The target is a Suppressor of fused-like domain-containing protein from Polyangium.

Target sequence: MNPSELRAAVAAHFERHLGRGQLVLRGAPGGLFIPRHLPIYGAPPCEGRTHWVLRTIGASLRVLEGRKGEERRFEFVMSLPDDWIPSEKWPAYMFQRASAAILTRGLAPEEGGVVFNSAETVHGSPHVFALLVAPSRQFGQHAAFRTLSGTLVEVYAMWPLTFDEWQLHQGRCLNTATLPEVIEHWRDMLR

Starting nanobody, numbered sequentially along the chain: EVQLAESGGGLVEPGGSLRLSCAASGRTSSVDFLGWGRQAPGKQRELVATISRDGVPYYVDSVKGRFTISRDNAKNTVYLQMNSLKPEDTAVYYCNAISNDPGFRSGQSWGQGTQVTVSS

Structure prediction before any mutation:
Amino acid sequence: MNPSELRAAVAAHFERHLGRGQLVLRGAPGGLFIPRHLPIYGAPPCEGRTHWVLRTIGASLRVLEGRKGEERRFEFVMSLPDDWIPSEKWPAYMFQRASAAILTRGLAPEEGGVVFNSAETVHGSPHVFALLVAPSRQFGQHAAFRTLSGTLVEVYAMWPLTFDEWQLHQGRCLNTATLPEVIEHWRDMLR
Amino acid sequence: EVQLAESGGGLVEPGGSLRLSCAASGRTSSVDFLGWGRQAPGKQRELVATISRDGVPYYVDSVKGRFTISRDNAKNTVYLQMNSLKPEDTAVYYCNAISNDPGFRSGQSWGQGTQVTVSS
């Protein structure tokens, strides 16, 4: 696998569907792949979308093992309300660290899985208990795509949950079709 | 496998206090949170407080300001200080451990429970 080719394919896919992104968190020096230092870009609200979308580029360089031993590759997104500003970096740190936790563990997430907020996993907000992960509803049929070389990449979204929200949904897969793209209490937490 | 051993339950008058303790043993390295749930007669068991390895506590609204969770990582022990107890706090209290399983599905382990009765 050519890392530069894969990153370029991912960047083009995100630009096609989200528009031009701006850098929010820098990547590792020298272009090295380091999960905790993945560059994070944000696509601002635009015509047809009223929220920000944070995104990884390069998470798919890590092959994750699926439930049946199959190889899977992921990029991640997380939506933020339109009144978020990029200088408020804690949501991007949280997203980067949650992505890194998945990559470091080496196992593919399943729809409805969670990444818990811990010092090693998520940084920033004491109100977020976990991040729910599932295929990106925003990308719809484009939540999986192939590069020119035939490499399959899946796009999973993350939703932050409070302790109460996690407890209400414990033991069942969360139906992402019923979750709003931006969870309303984020606005309260940003105030 | 994580084993959880509770102690400290008992009978107390309204307004009183109790302190619960839970010692965790076994495969504790995969445990992200230690905490406490309770089950009142005729109700479903619910978590009331949990605390991360780094000491960040989480509470349900009904116990905020009255209950304090803490942990001693050297002893793998979690504590629940319960103050200003009310009759509606009467329940069996269970120690709880939360961890991620493969595929990032959360799993819970529960202790055998200790009775707390708040009665005048």

The structures and binding changes described here all come from computation on predicted interfaces, not from measurement.

The first step is G103M in the binder's CDR3, and the predicted call on binding is no change. The glycine makes a backbone-to-backbone hydrogen bond with target E110. Methionine gives that up and lies against target R67 and E110, so the new packing may simply offset the lost bond. The starting design remains the template, the best design so far.

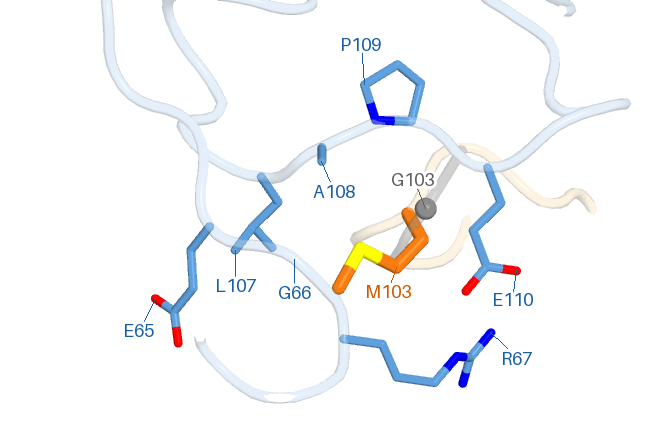
G103M near target R67 and E110, with the old side chain gray, the new one orange and target residues blue. Dashes in these pictures mark polar contacts in a single prediction; the text follows the consensus of the predictions, so the two can differ.

With S106K, also in CDR3, predicted binding suffers. The serine rests against target F116 and W166 and hydrogen-bonds to W166 and Q170. Lysine reaches V114 and F116 instead, without those bonds, and binder F104 loses its backbone bond to target V114. A long, charged side chain seems a poor substitute for a compact hydroxyl here.

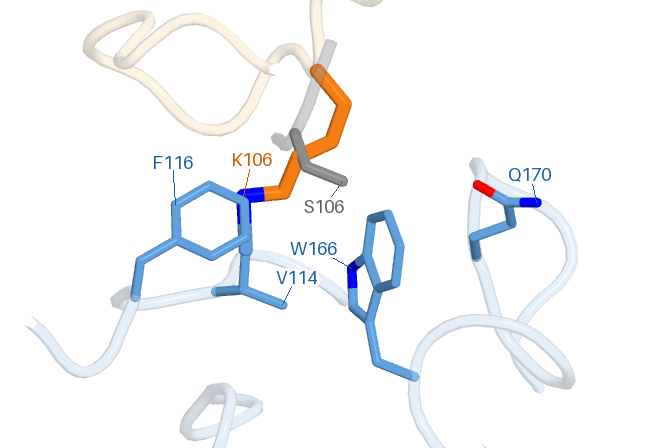
S106K with target V114, F116, W166 and Q170.

The variant pairing Y58I in CDR2 with G103L is expected to bind less tightly than the template. Isoleucine still contacts target F129 and F163 but cannot replace the tyrosine's hydrogen bond to the V128 backbone. Leucine at 103 makes the same trade as methionine did, which points suspicion at Y58I without isolating it.

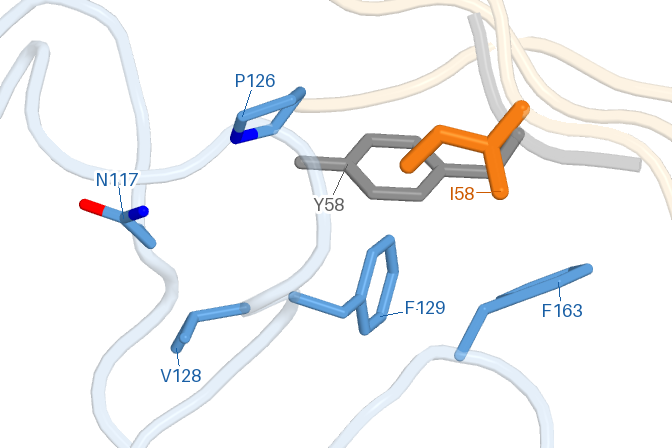
Y58I with target V128, F129 and F163.

Carrying D54E in CDR2, the modelled complex appears about as stable as the template. The aspartate's hydrogen bond to the backbone of target A119 gives way to packing against the same residue. That bond looks replaceable, but the template keeps D54.

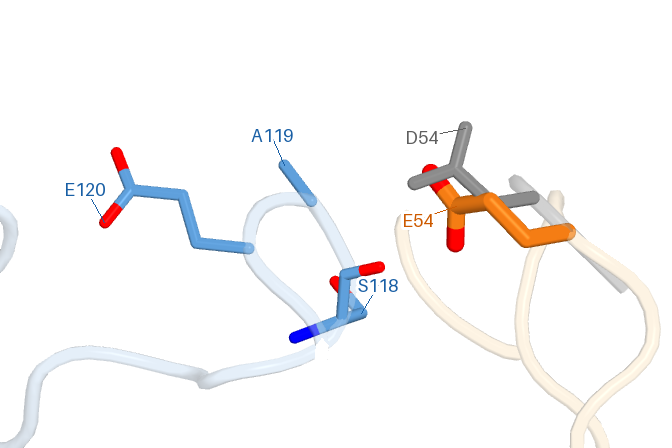
D54E beside target S118, A119 and E120.

Once F33V is introduced in CDR1, the binder is predicted to hold the target far more loosely. Phenylalanine touches both target F116 and F129, whereas valine reaches only F116. The likely cost is the loss of a ring that bridges these aromatic side chains.

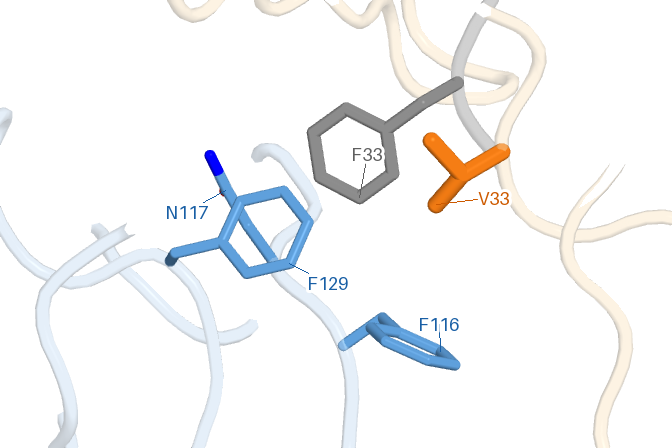
F33V with target F116 and F129.

Next come F33W and P102G together, and the computed result is a far looser binder. Tryptophan keeps target F129 but loses F116, while binder N100 comes away from target F116 and binder S106 stops packing against target W166. Position 102 in CDR3 only grazes target R105 and L107 with either residue, though glycine could also loosen the loop.

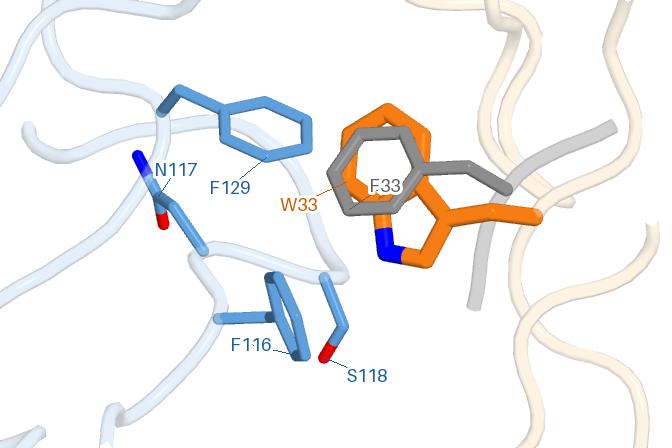
F33W with target F116, N117 and F129.

For F33W with G103V, the predicted call is a large loss. Valine swaps the backbone bond to target E110 for contact with P109, and a new salt bridge from binder D101 to target R105 does not rescue the design. The losses at F116 and W166 repeat those of the previous step. Neither step tests tryptophan alone, but with F33V they suggest that position 33 needs to span F116 and F129, as only phenylalanine has done.

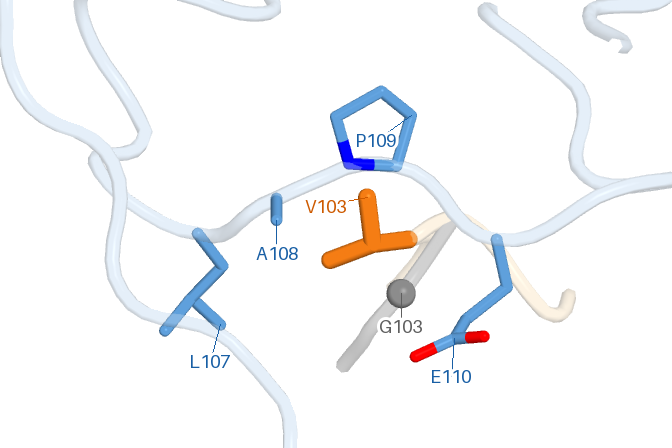
G103V beside target L107, A108, P109 and E110.

As for I98E in CDR3, predicted binding suffers badly. The isoleucine sits against target F116 and W166, and burying a carboxylate between those rings would probably be costly. The model cannot place this variant with confidence, so there are no new contacts to read.

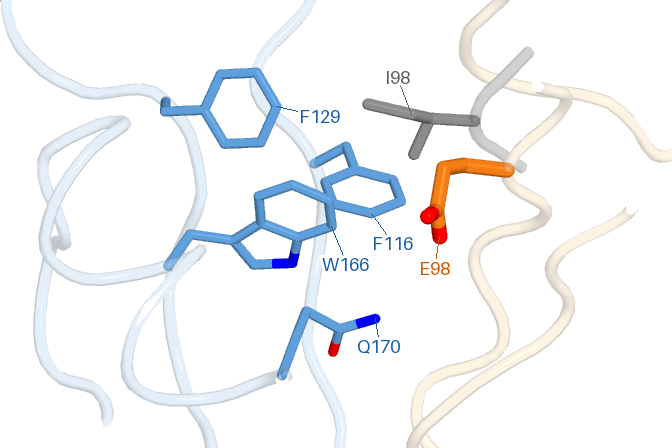
Position of I98E relative to target F116, F129, W166 and Q170.

The variant with D32N in CDR1 and F104Y in CDR3 is expected to bind more tightly than the template. Asparagine contacts target F116 just as aspartate did, but without the charge. Tyrosine retains the phenylalanine's packing on target I102, R105, P109 and G113 and its backbone bond to V114. It adds packing with L107, A108 and V114, plus a hydrogen bond to the L107 backbone. Elsewhere, binder Y58 picks up a hydrogen bond to target N117.

A hydroxyl finding a backbone partner beside a well-packed ring is an appealing explanation, but the mutations are not tested separately. Both go into the new template.

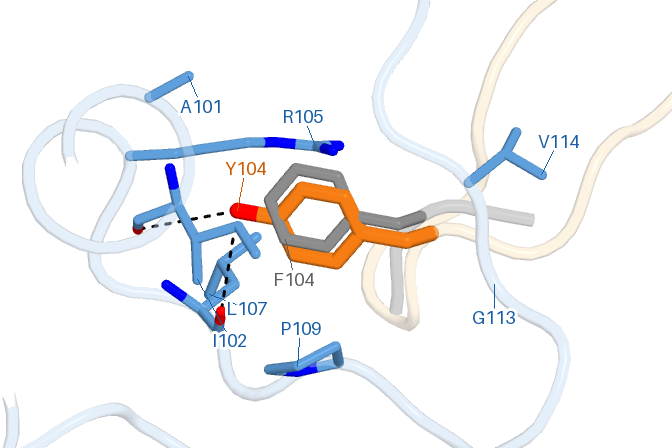
F104Y among target I102, R105, L107, P109, G113 and V114.

Carrying Y58L and G103R, the modelled complex appears far less stable than the new template. Leucine stays against target F129 and F163 but forfeits the hydrogen bonds to N117 and V128. Arginine exchanges the backbone bond to target E110 for one to R67, and packs against R67, L107 and E110. Binder N32, D54 and S106 also lose interactions, and the damage cannot be assigned to either mutation alone.

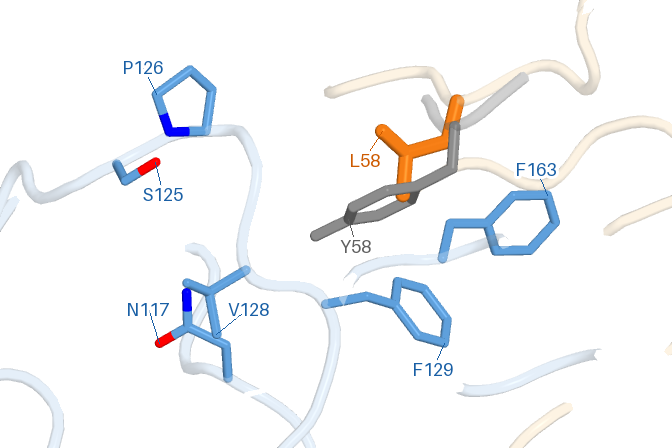
Y58L with target N117, V128, F129 and F163.

With I98W in place, the binder is predicted to hold the target more loosely. Tryptophan keeps target F116 and W166 and extends to Q170, and binder D101 gains a salt bridge to target R105. However, framework L47 loses its hold on target W166 and Q167, and binder Y58 its bond to target N117. The bulky ring may push neighbouring parts of the interface apart, so position 98 seems to need modest size as well as hydrophobicity.

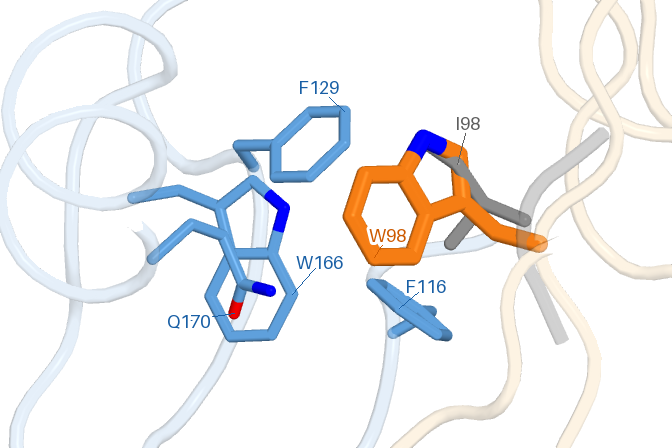
I98W with target F116, W166 and Q170.

The next step combines D54N and Y59D in CDR2, and the computed result is about as tight a binder as the template. Asparagine drops the bond to target A119 and only brushes E120 and T121, while position 59 stays at the fringe of target F163. Binder V56 gains contact with target E120, but the bonds from binder Y58 to target N117 and from binder G103 to target E110 disappear. The contacts do not explain why this costs so little, and neither mutation is kept.

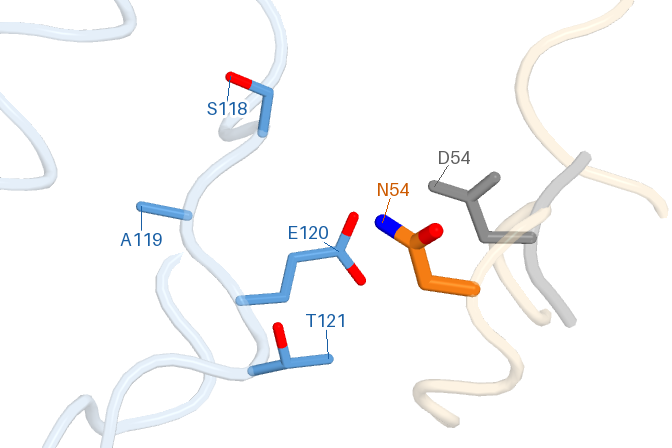
D54N near target A119, E120 and T121.

For Y58E with I98R, the predicted call is a large loss. Both put charge where the template packs against aromatic target residues, F129 and F163 for position 58 and F116 and W166 for position 98. No reliable bound arrangement emerges. The outcome is consistent with I98E, though either mutation could be responsible.

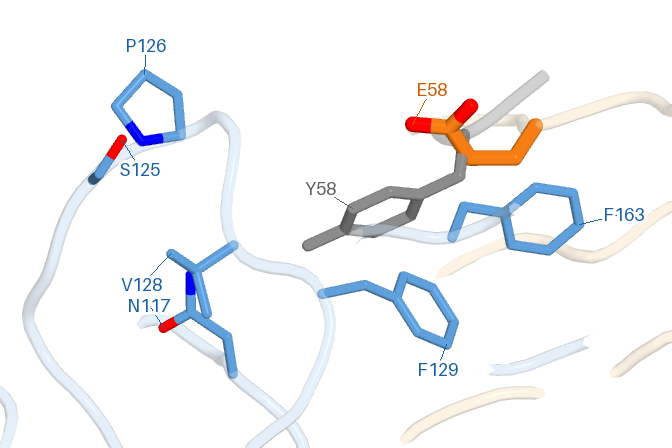
Position of Y58E relative to target N117, V128, F129 and F163.

When D54G is combined with S106I, predicted binding suffers. Glycine makes no lasting contact with the target. Isoleucine packs against target V114, F116 and W166 but cannot form the serine's hydrogen bond to W166, and the bonds to target N117 and E110 also go. The earlier tolerance at position 54 makes S106I the likelier cause, although glycine there is not tested alone.

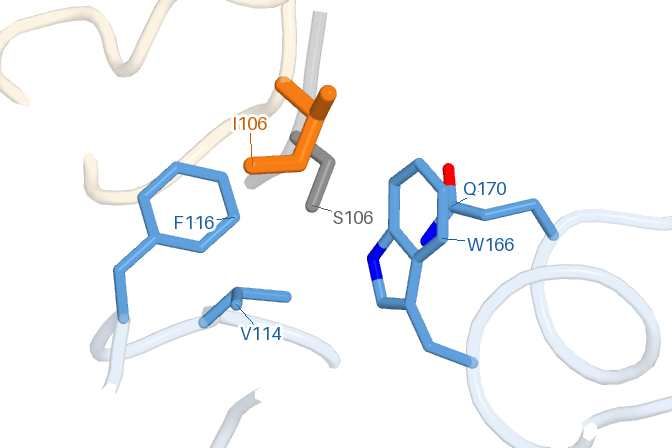
S106I with target V114, F116 and W166.

The variant with T50F and Y58M, both in CDR2, is expected to bind less tightly than the template. Threonine touches target F129 and F163, yet the larger phenylalanine touches only F163. Methionine preserves the packing at position 58 without the hydrogen bonds, and binder L47 loses its backbone bond to target Q167. Every replacement of Y58 has come in a losing design, but always alongside another mutation.

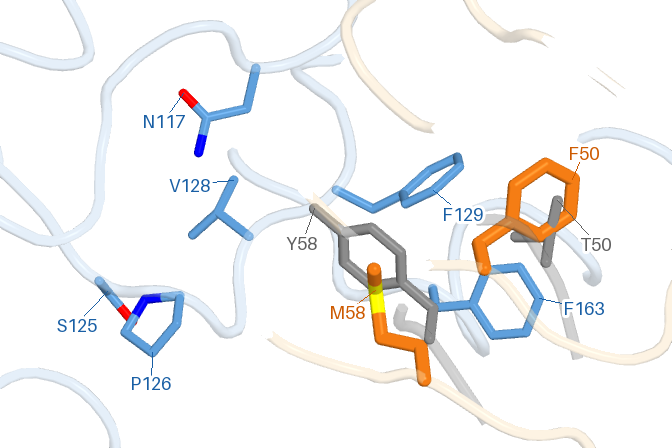
Y58M and T50F with target N117, V128, F129 and F163.

Carrying S106M, the modelled complex appears less stable than the template. Methionine lies against target F116, W166 and Q170, but the hydrogen bond to W166 is gone. Lysine, isoleucine and methionine are all larger than serine and all miss that bond, suggesting that packing alone cannot replace a small polar residue here.

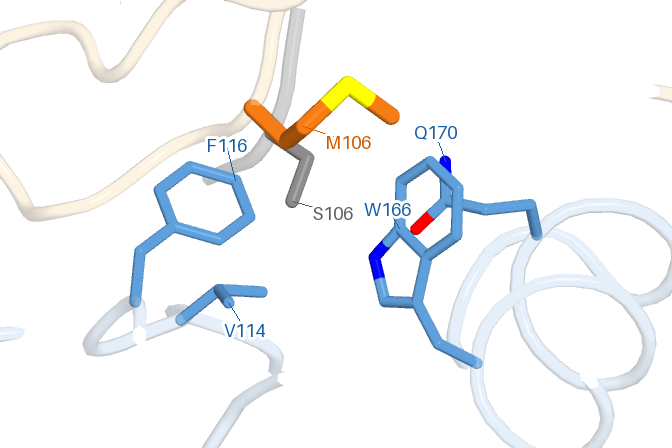
S106M with target F116, W166 and Q170.

Once N100L is introduced in CDR3, the binder is predicted to hold the target more tightly. Asparagine and leucine both rest against target F116, so the contacts alone do not explain the gain. Plausibly, a nonpolar side chain of similar size suits that ring better than an amide, which must shed water to sit there. The mutation is kept.

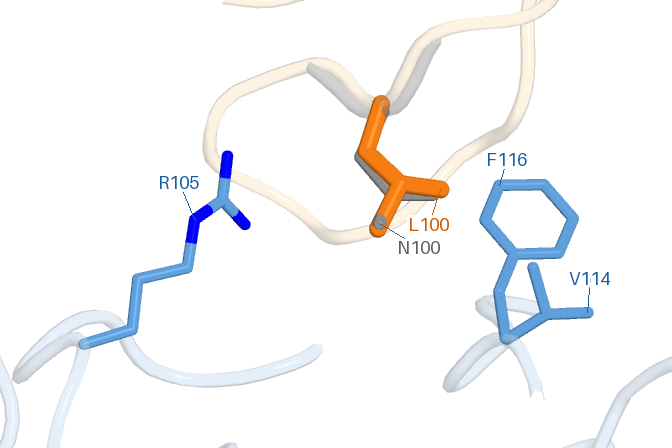
N100L with target R105, V114 and F116.

The best design overall carries D32N, F104Y and N100L. Its interface is modelled with confidence, and it is predicted to bind far better than the starting nanobody.

Final sequence: EVQLAESGGGLVEPGGSLRLSCAASGRTSSVNFLGWGRQAPGKQRELVATISRDGVPYYVDSVKGRFTISRDNAKNTVYLQMNSLKPEDTAVYYCNAISLDPGYRSGQSWGQGTQVTVSS

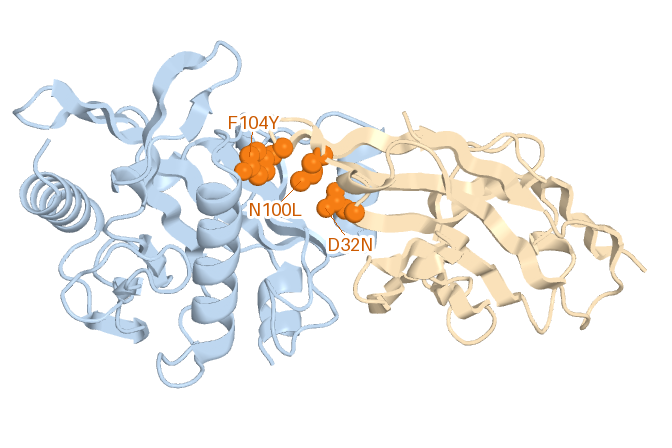
The final complex, with the target pale blue, the binder pale orange and the side chains that differ from the start as orange spheres.

The predictions favor a binder that covers the target's aromatic residues F116, F129, F163 and W166 with well-sized, uncharged side chains. That means phenylalanine at binder position 33 to bridge F116 and F129, isoleucine at 98 against F116 and W166, and leucine at 100 against F116. Binder L47, T50 and V60 complete the cover of target F163.

They also favor hydroxyls that can hydrogen-bond beside this packing: a small serine at binder position 106 for target W166 and Q170, and tyrosines at 58 for target N117 and V128 and at 104 for the target backbone at I102 and L107. The evidence for the tyrosines, and for neutral N32, comes only from paired mutations. Binder positions 54 and 103 tolerate some substitutions without predicted benefit. The changes to avoid are charge or extra bulk at 98, a smaller or larger residue at 33, longer side chains at 106 and, more tentatively, removal of the tyrosine at 58.